# Mutating a nanobody against an ABC transporter domain-containing protein

The starting design was a nanobody (VHH) that lay against its target, an ABC transporter domain-containing protein, with all three CDR loops engaged. Every structure and outcome described here was computed, and none was measured.

Target sequence: MIKLQNVSKIYQLGEDKVEAVNKVSLHIKAGEYCGILGSSGSGKSTLMYLIGLLDRPSSGKIIINGDDVSKLSDVELSKVRNHKIGFVFQSFNLISRFTVLENVLMPTKYTKGKLDFDVHKKAEELLKKFGIYERRNFFPNKISGGQQQRVAIARALIMNPSVIIADEPTGNLDTKTGNEIIKLLESLNKELGVTVIIVTHEKDIADRTNRRIYMKLYTGTV

Starting binder sequence: EVQLVESGGRLVRTGGSLRLSCAASGYTIGIFLTGWFRQAPGKEREVVAAILDAVDLKWYADSVKGRFTISRDNAKNTVYLQMNSLKPEDTAVYYCARNDRIFSTKLSPSEYDYWGQGTQVTVSS

Modelled complex:
Amino acid sequence: MIKLQNVSKIYQLGEDKVEAVNKVSLHIKAGEYCGILGSSGSGKSTLMYLIGLLDRPSSGKIIINGDDVSKLSDVELSKVRNHKIGFVFQSFNLISRFTVLENVLMPTKYTKGKLDFDVHKKAEELLKKFGIYERRNFFPNKISGGQQQRVAIARALIMNPSVIIADEPTGNLDTKTGNEIIKLLESLNKELGVTVIIVTHEKDIADRTNRRIYMKLYTGTV
Amino acid sequence: EVQLVESGGRLVRTGGSLRLSCAASGYTIGIFLTGWFRQAPGKEREVVAAILDAVDLKWYADSVKGRFTISRDNAKNTVYLQMNSLKPEDTAVYYCARNDRIFSTKLSPSEYDYWGQGTQVTVSS
Repeated sequence: MIKLQNVSKIYQLGEDKVEAVNKVSLHIKAGEYCGILGSSGSGKSTLMYLIGLLDRPSSGKIIINGDDVSKLSDVELSKVRNHKIGFVFQSFNLISRFTVLENVLMPTKYTKGKLDFDVHKKAEELLKKFGIYERRNFFPNKISGGQQQRVAIARALIMNPSVIIADEPTGNLDTKTGNEIIKLLESLNKELGVTVIIVTHEKDIADRTNRRIYMKLYTGTV
Repeated sequence: EVQLVESGGRLVRTGGSLRLSCAASGYTIGIFLTGWFRQAPGKEREVVAAILDAVDLKWYADSVKGRFTISRDNAKNTVYLQMNSLKPEDTAVYYCARNDRIFSTKLSPSEYDYWGQGTQVTVSS
């Protein structure tokens, strides 16, 4: 349930200008398991950031669950992002001073209202489901990269998001551990119906998705 | 929450080199504009270099182009400023700062929300 309509993104830093995405239109339906594939510099990361509401388009529209979010204030957009979108990053992006459990709970602390579920109980259930509950009080430096990525996936799920966006989710993992992470993301889609988008430069990972979106080098187009 | 800690400032001779480090604690993933600023006694704080690493953008003030290089180590959540061919005019307290707006490209100090404590760089004759 994510629609881009003629979306472009241009970055200007001082006098330097980069057209990262050029008039991209696409539609991702709820429950899809899709990949965004492209080489370095193709604009795939920028497209991911736009889909994930981490950045605003320079022009065009982004529609989430039927609502045009392009006109929202920064505060309103941040609330949509925190509730609707879960991120999984290549470098895990865990807070080293927080335990495993605290990292999973972090998105719940950005909500000013009360949530309609028990955040601690859900976090523990996710950690049990992902086989890392016994390490819930460890800090990130005491667990493996594969375990850190499972924590990041649990964090991404804590707010019951509409979509999980995984940016090179196996890039810092060995082949065996990476395959386990991909299988976990596949199971979230197949068994729980979670919309999953994997952003990758690796064709064999992209080929495991049900739909592939290819970014062209030098044009920022789909 | 977000904390920035600069290190590496010291006394160096004219023509020397120095690398400053800005270690981030908390959450930093390269989608926030991070900059190095400096403030000499009696002068306003000025931007020296900035990086928006997620989209491979770097910026340098004219006074340091060709001499300074900004970079980021994603694994360490650390931003560096390599300073070569140092001049007495480079003497200042150097600050690392981060914008709180994702993908902002604004360079003015007023646009930055998190600041380190500063590290002194002194370039002697």

Residues are numbered sequentially along each chain, without an antibody numbering scheme. In the binder's CDR1, Tyr27 hydrogen-bonded to target Asn93, Ile29 rested on target Phe89 and Asn93, and Ile31 met target Tyr49, on a helix. Binder Ala54 also touched that tyrosine, while Phe103 of CDR3 covered target Tyr49, Leu54 and Asp55.

The target's strand residues Tyr11, Leu13 and Val18 formed a hydrophobic patch shared among binder Leu33, Val55, Leu57, Trp59, Thr105 and Leu107. Binder Thr105 also hydrogen-bonded to the backbone of target Gln12.

Each step was built on, and compared with, the best design so far, called the reference.

## 1. Y27F

Relative to the starting design, predicted binding with Y27F stayed about the same. Removing the hydroxyl from this CDR1 residue cost the hydrogen bond to target Asn93, although the ring still lay against it. Binder Ile29 also lost touch with that asparagine. The hydrogen bond apparently contributed little, and the mutation was not kept.

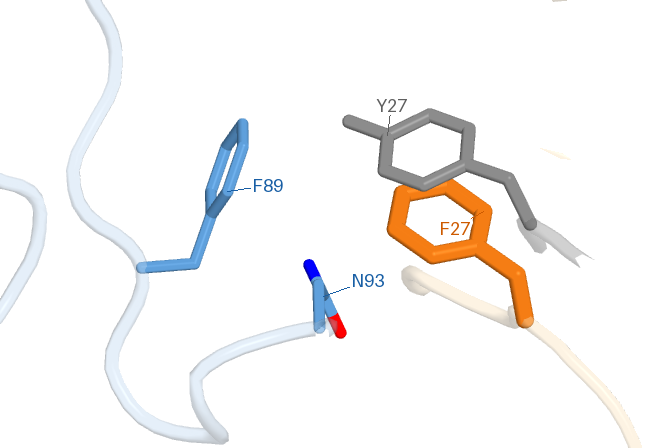
Y27F beside target Phe89 and Asn93, with the old side chain in gray, the new one in orange and target residues in blue. Each close-up shows one of several predicted models, with close polar atoms joined by dashes; a bond that most other predictions lack is treated as absent in the text.

## 2. V55W

When V55W was modeled, the complex was destabilized. Val55 in CDR2 had rested on target Tyr11, whereas the tryptophan variant could not be placed reliably. The indole may have been too bulky for that spot. The reference stood.

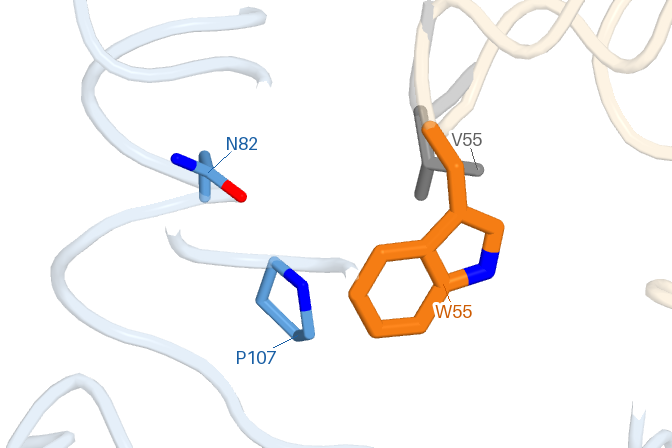
V55W with target Asn82 and Pro107, the old binder laid onto the new pose.

## 3. Y27F + I29S + V55I

Introducing Y27F + I29S + V55I lowered the binder's predicted affinity. The original residues had contacted target Asn93, Phe89 and Tyr11, but the new pose was too uncertain to read. Since Y27F alone had been neutral, suspicion fell on the polar serine in CDR1 or the larger isoleucine in CDR2, though neither was isolated. None was carried forward.

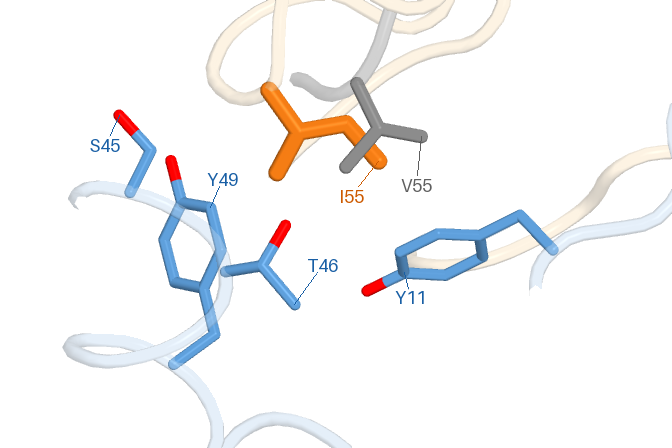
V55I with target Tyr11, Ser45, Thr46 and Tyr49.

## 4. F103Y

Here F103Y lowered predicted binding. Phe103 in CDR3 had covered target Tyr49, Leu54 and Asp55, and with tyrosine no dependable pose emerged. One possible reason was that the site had neither room nor a partner for an added hydroxyl. Phenylalanine stayed.

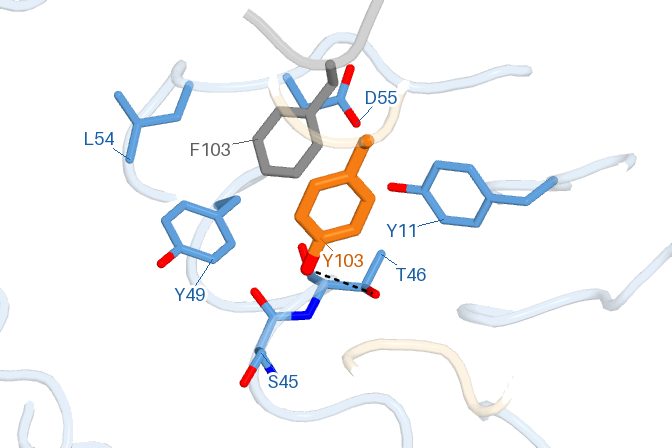
F103Y among target residues including Tyr11, Tyr49, Leu54 and Asp55.

## 5. I31P + T34M + I102R

The thing to know about I31P + T34M + I102R was that it left the predicted interaction about as strong as before. In CDR1, proline gave up the contact of Ile31 with target Tyr49, and position 34 had no lasting target contact with either side chain. In CDR3, Ile102 had grazed target Leu54, while arginine sat near the similarly charged target Arg81. Binder Ile29 also left target Asn93. Gains and losses may have cancelled, and the reference was unchanged.

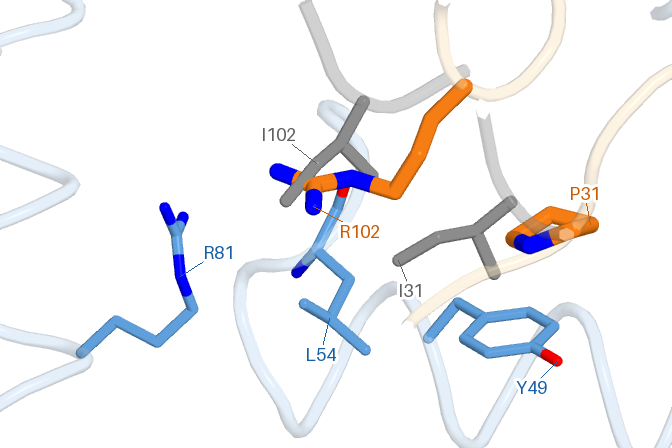
I102R and I31P with target Tyr49, Leu54 and Arg81.

## 6. T28S

Applied to this binder, T28S was predicted to be roughly neutral. Thr28 in CDR1 had only brushed target Asn93, and serine made no persistent contact. In this pose the missing methyl group probably had little to contribute. The mutation was dropped.

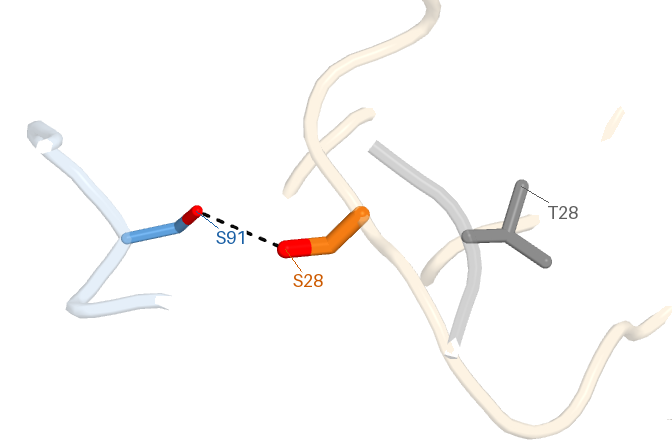
T28S near target Ser91, with the old binder superimposed on the new pose.

## 7. I102R

Relative to the reference, I102R alone improved predicted binding greatly. The CDR3 isoleucine had made glancing contact with target Leu54, and its replacement lay close to target Arg81. Like charges normally repel, so the contacts did not explain the gain. The result did suggest that I31P, T34M or both had masked the benefit in step 5. This design became the reference.

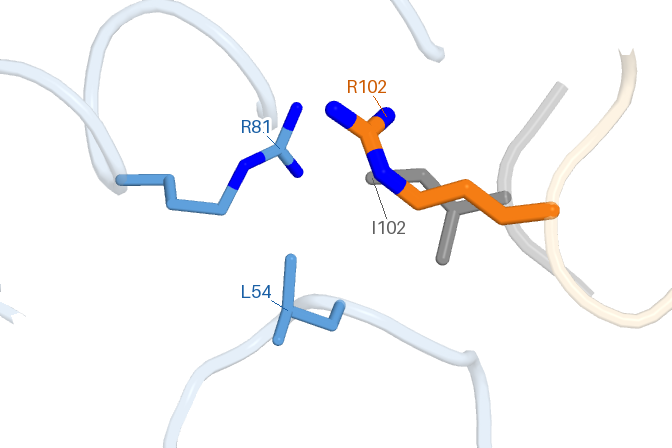
I102R with target Leu54 and Arg81.

## 8. R102L

Modeling R102L destabilized the complex. Leucine removed the positive charge near target Arg81 but only skimmed that residue and target Leu54. Arginine had now outperformed two aliphatic side chains here, so relieving the apparent repulsion seemed to be no advantage. Binder Arg102 was retained.

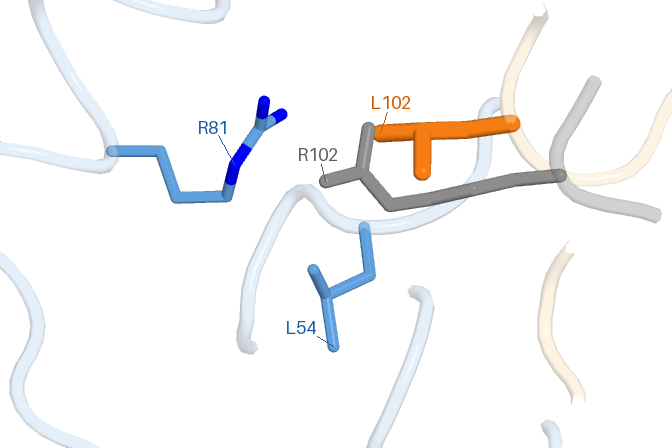
R102L with target Leu54 and Arg81.

## 9. A54V

Introducing A54V reduced the expected affinity. Valine at this CDR2 position lay against target Tyr49, as alanine had, and found no new partner, while binder Ile29 lost its contact with target Phe89. The extra bulk may have nudged CDR1 away without any compensation. The reference stayed as it was.

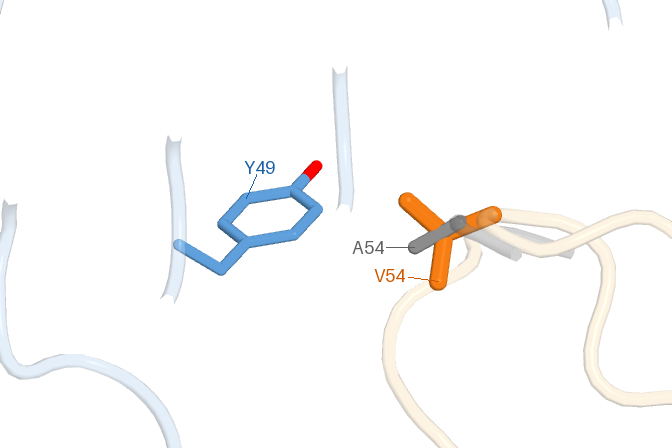
A54V next to target Tyr49.

## 10. I31P + D53V + A54V

Here I31P + D53V + A54V raised predicted binding by a large margin. The pose shifted, and where binder Ala54 had touched only target Tyr49, valine reached target Tyr11, Ser45 and Thr46 as well. Binder Pro31 kept the contact that isoleucine had made with target Tyr49. Position 53 in CDR2 had no steady partner on the target before or after.

Elsewhere, Glu1 in the binder's framework gained a salt bridge to target Arg97, and binder Leu52 met target Tyr11. Binder Thr28 replaced Ile29 against target Phe89.

Because A54V alone had been unfavorable, its fit appeared to depend on its companions. A stiffer CDR1 or the loss of a charge in CDR2 may have allowed the new seating, but no single mutation could be credited. All three joined I102R in the new reference.

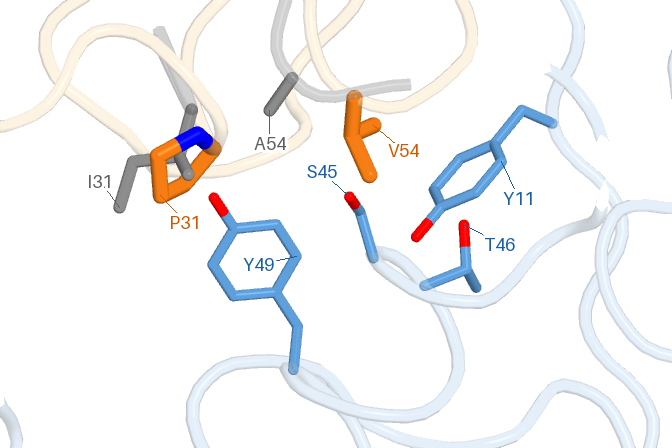
A54V and I31P with target Tyr11, Ser45, Thr46 and Tyr49.

## 11. L57P + R102I + F103R

With L57P + R102I + F103R, predicted binding deteriorated sharply against the reference. Leu57 in CDR2 had spanned target Tyr11, Gln12 and Leu13, whereas proline met only target Val18. In CDR3, Ile102 touched target Asp55 instead of Leu54, and Arg103 held none of the phenylalanine's contacts with target Tyr11, Tyr49, Leu54 and Asp55.

CDR1 picked up contacts with target Asn93 and Leu54, but binder Thr28 left target Phe89. Losing hydrophobic packing in two loops probably outweighed those gains. The set was discarded.

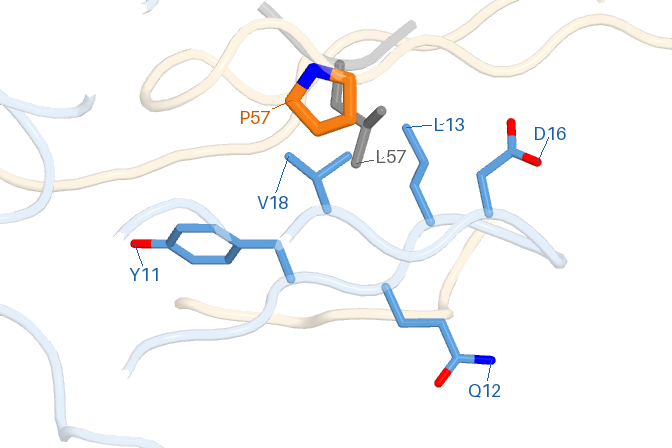
L57P with target Tyr11, Gln12, Leu13, Asp16 and Val18.

## 12. L52M + V54L + F103Y

Together, L52M + V54L + F103Y were predicted to be strongly detrimental. Binder Leu52, Val54 and Phe103 had all converged on target Tyr11, with the latter two also sharing target Tyr49. The variant had no trustworthy pose. Lengthening all three side chains may have overcrowded this cluster, and F103Y had already been unfavorable in the starting design. None was kept.

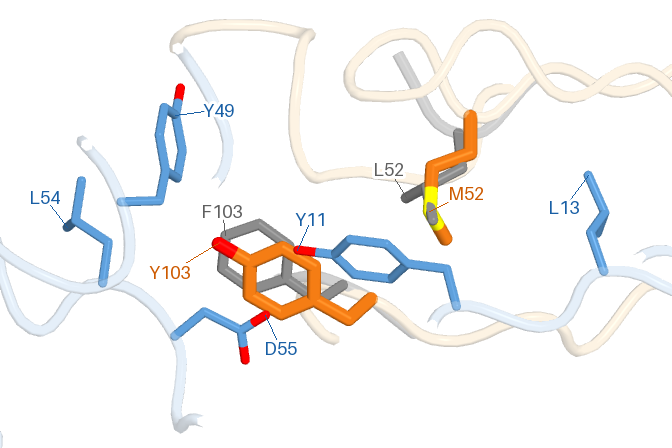
F103Y and L52M with target Tyr11, Leu13, Tyr49, Leu54 and Asp55.

## 13. G26I + F103V + T105S

Compared with the reference, computed binding declined with G26I + F103V + T105S. Gly26 in CDR1 had grazed target Leu94, but isoleucine found no stable contact. In CDR3, Val103 lost the aromatic ring's packing. Binder Ser105 still touched target Gln12 but lost both the hydrogen bond to its backbone and the contact with target Leu13.

The pose moved, rearranging CDR1 contacts, breaking the salt bridge to target Arg97 and separating binder Leu57 from target Tyr11. The smaller CDR3 side chains were a plausible cause, and the reference stood.

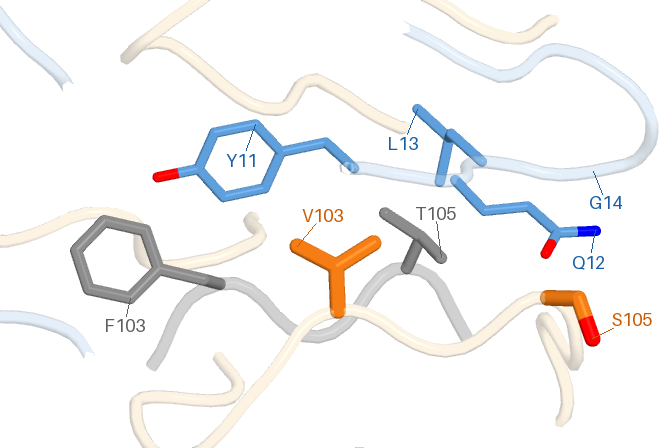
F103V and T105S with target Tyr11, Gln12, Leu13 and Gly14, the old binder laid onto the new pose.

## 14. Y27L + K58R + F103L

When Y27L + K58R + F103L was modeled, the complex became less stable. Binder positions 27 and 58 stayed peripheral: the first still brushed target Asn93, and the second brushed target Leu13 but no longer Asp16. Binder Leu103 made no sustained contact where phenylalanine had packed broadly, suggesting that hydrophobicity alone could not replace a flat ring. CDR1 gained contacts with target Tyr11, Leu54 and Asp55 and lost target Phe89. The mutations were not carried forward.

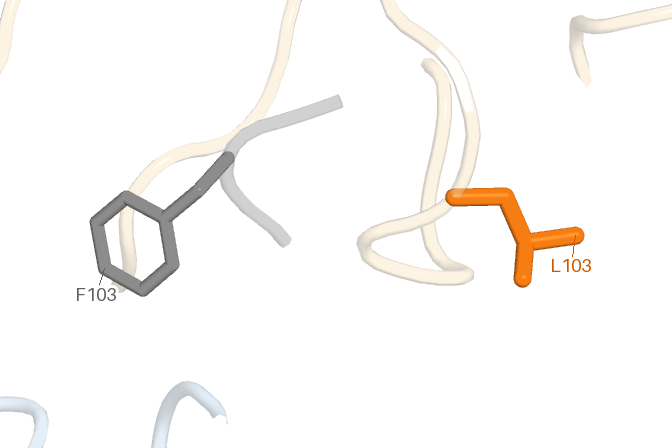
F103L with the old binder superimposed on the new pose and no target residue close enough to draw.

## 15. F103G

Introducing F103G lowered the predicted affinity. Without a side chain, this CDR3 position lost target Tyr49 and Leu54 and only skimmed target Tyr11 and Asp55. A new contact between binder Leu57 and target Val18 did not compensate. As a single mutation, this gave the most direct evidence that the ring itself supported the interface. Phenylalanine was retained.

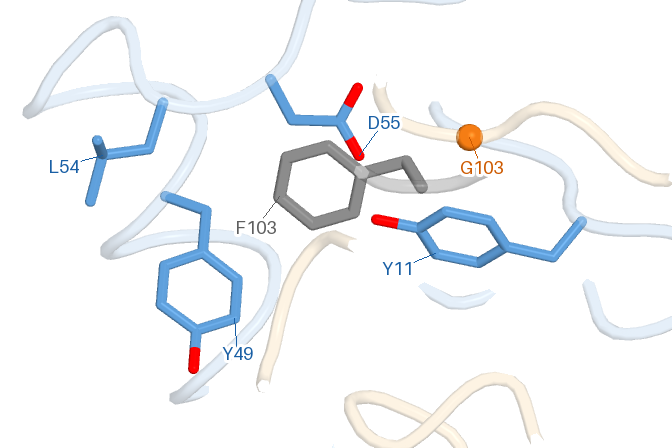
F103G with target Tyr11, Tyr49, Leu54 and Asp55.

## 16. L57W + W59L + F103K

Here L57W + W59L + F103K reduced predicted binding. In CDR2, Trp57 kept target Leu13 and hydrogen-bonded to target Asp16, but gave up target Tyr11 and Gln12. Binder Leu59 lost the tryptophan's hold on target Leu13. Binder Lys103 found no lasting partner, even though the old ring had lain beside the acidic target Asp55.

In the shifted pose, binder Leu52 replaced Leu33 on target Leu13, binder Ala75 met target Gln90, and binder Arg102 left target Leu54 and Arg81. The new contacts apparently could not repay the lost packing, and the reference was unchanged.

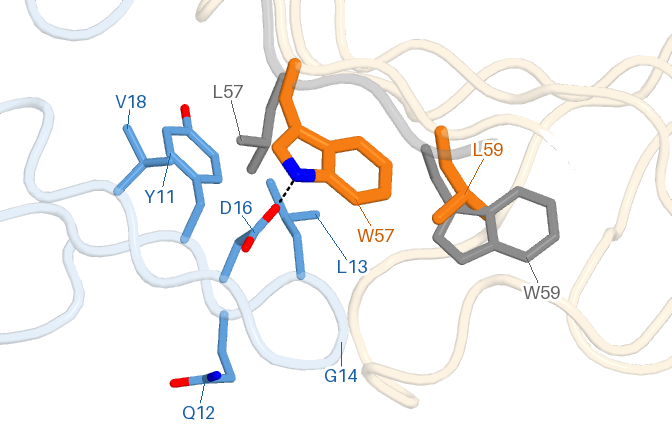
L57W and W59L with target residues including Tyr11, Leu13, Asp16 and Val18.

## 17. P31W

The thing to know about P31W was that it greatly weakened the predicted interaction. Pro31 in CDR1 had touched target Tyr49, and tryptophan added target Leu54 and Phe89, while binder Leu57 lost target Gln12. These contacts did not explain so large a drop. The indole may have strained the fit, or the loop may have missed proline's rigidity. The mutation was rejected.

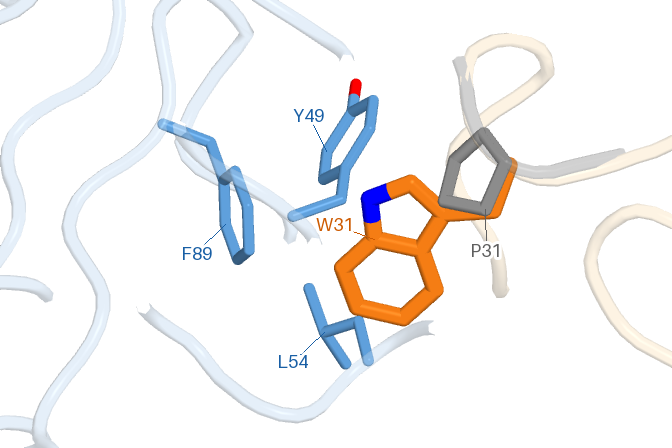
P31W with target Tyr49, Leu54 and Phe89.

## The final design

The best design was that of step 10, carrying I31P + D53V + A54V + I102R. It was predicted to bind far better than the start, and its interface was modeled with confidence. The binder's framework also took part: besides the Glu1 salt bridge, Ala75 made a backbone hydrogen bond to target Asn172, and Asn77 rested on target Ser91.

Final binder sequence: EVQLVESGGRLVRTGGSLRLSCAASGYTIGPFLTGWFRQAPGKEREVVAAILVVVDLKWYADSVKGRFTISRDNAKNTVYLQMNSLKPEDTAVYYCARNDRRFSTKLSPSEYDYWGQGTQVTVSS

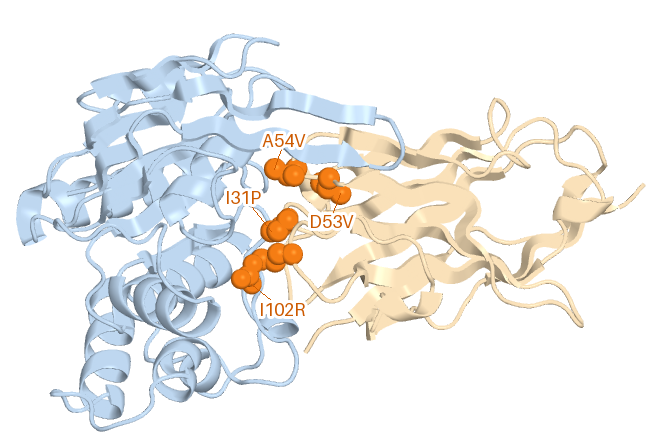
The whole final complex, with the target in pale blue, the binder in pale orange and side chains that differ from the start as orange spheres.

## What this target wanted from a binder

The predictions favored closely fitted hydrophobic packing around target Tyr11, Tyr49 and Leu54. Binder position 103 did best with phenylalanine: tyrosine and glycine each lost ground alone, as did every combination that replaced the ring. Valine at binder position 54 was favored together with Pro31 and Val53, but not alone. Arginine was preferred to isoleucine or leucine at binder position 102, despite nearby target Arg81.

Along the target's strand patch, the favored design kept binder Leu33, Leu52, Val55, Leu57 and Trp59, with Thr105 bonding to the target backbone. Small trims at binder positions 27 and 28 made little difference in the starting design.

The predictions argued against tryptophan at binder positions 31 and 55, and against combinations that lengthened the side chains clustered on target Tyr11 or put a positive charge at binder position 103. Extra contacts alone were no guarantee of better predicted binding.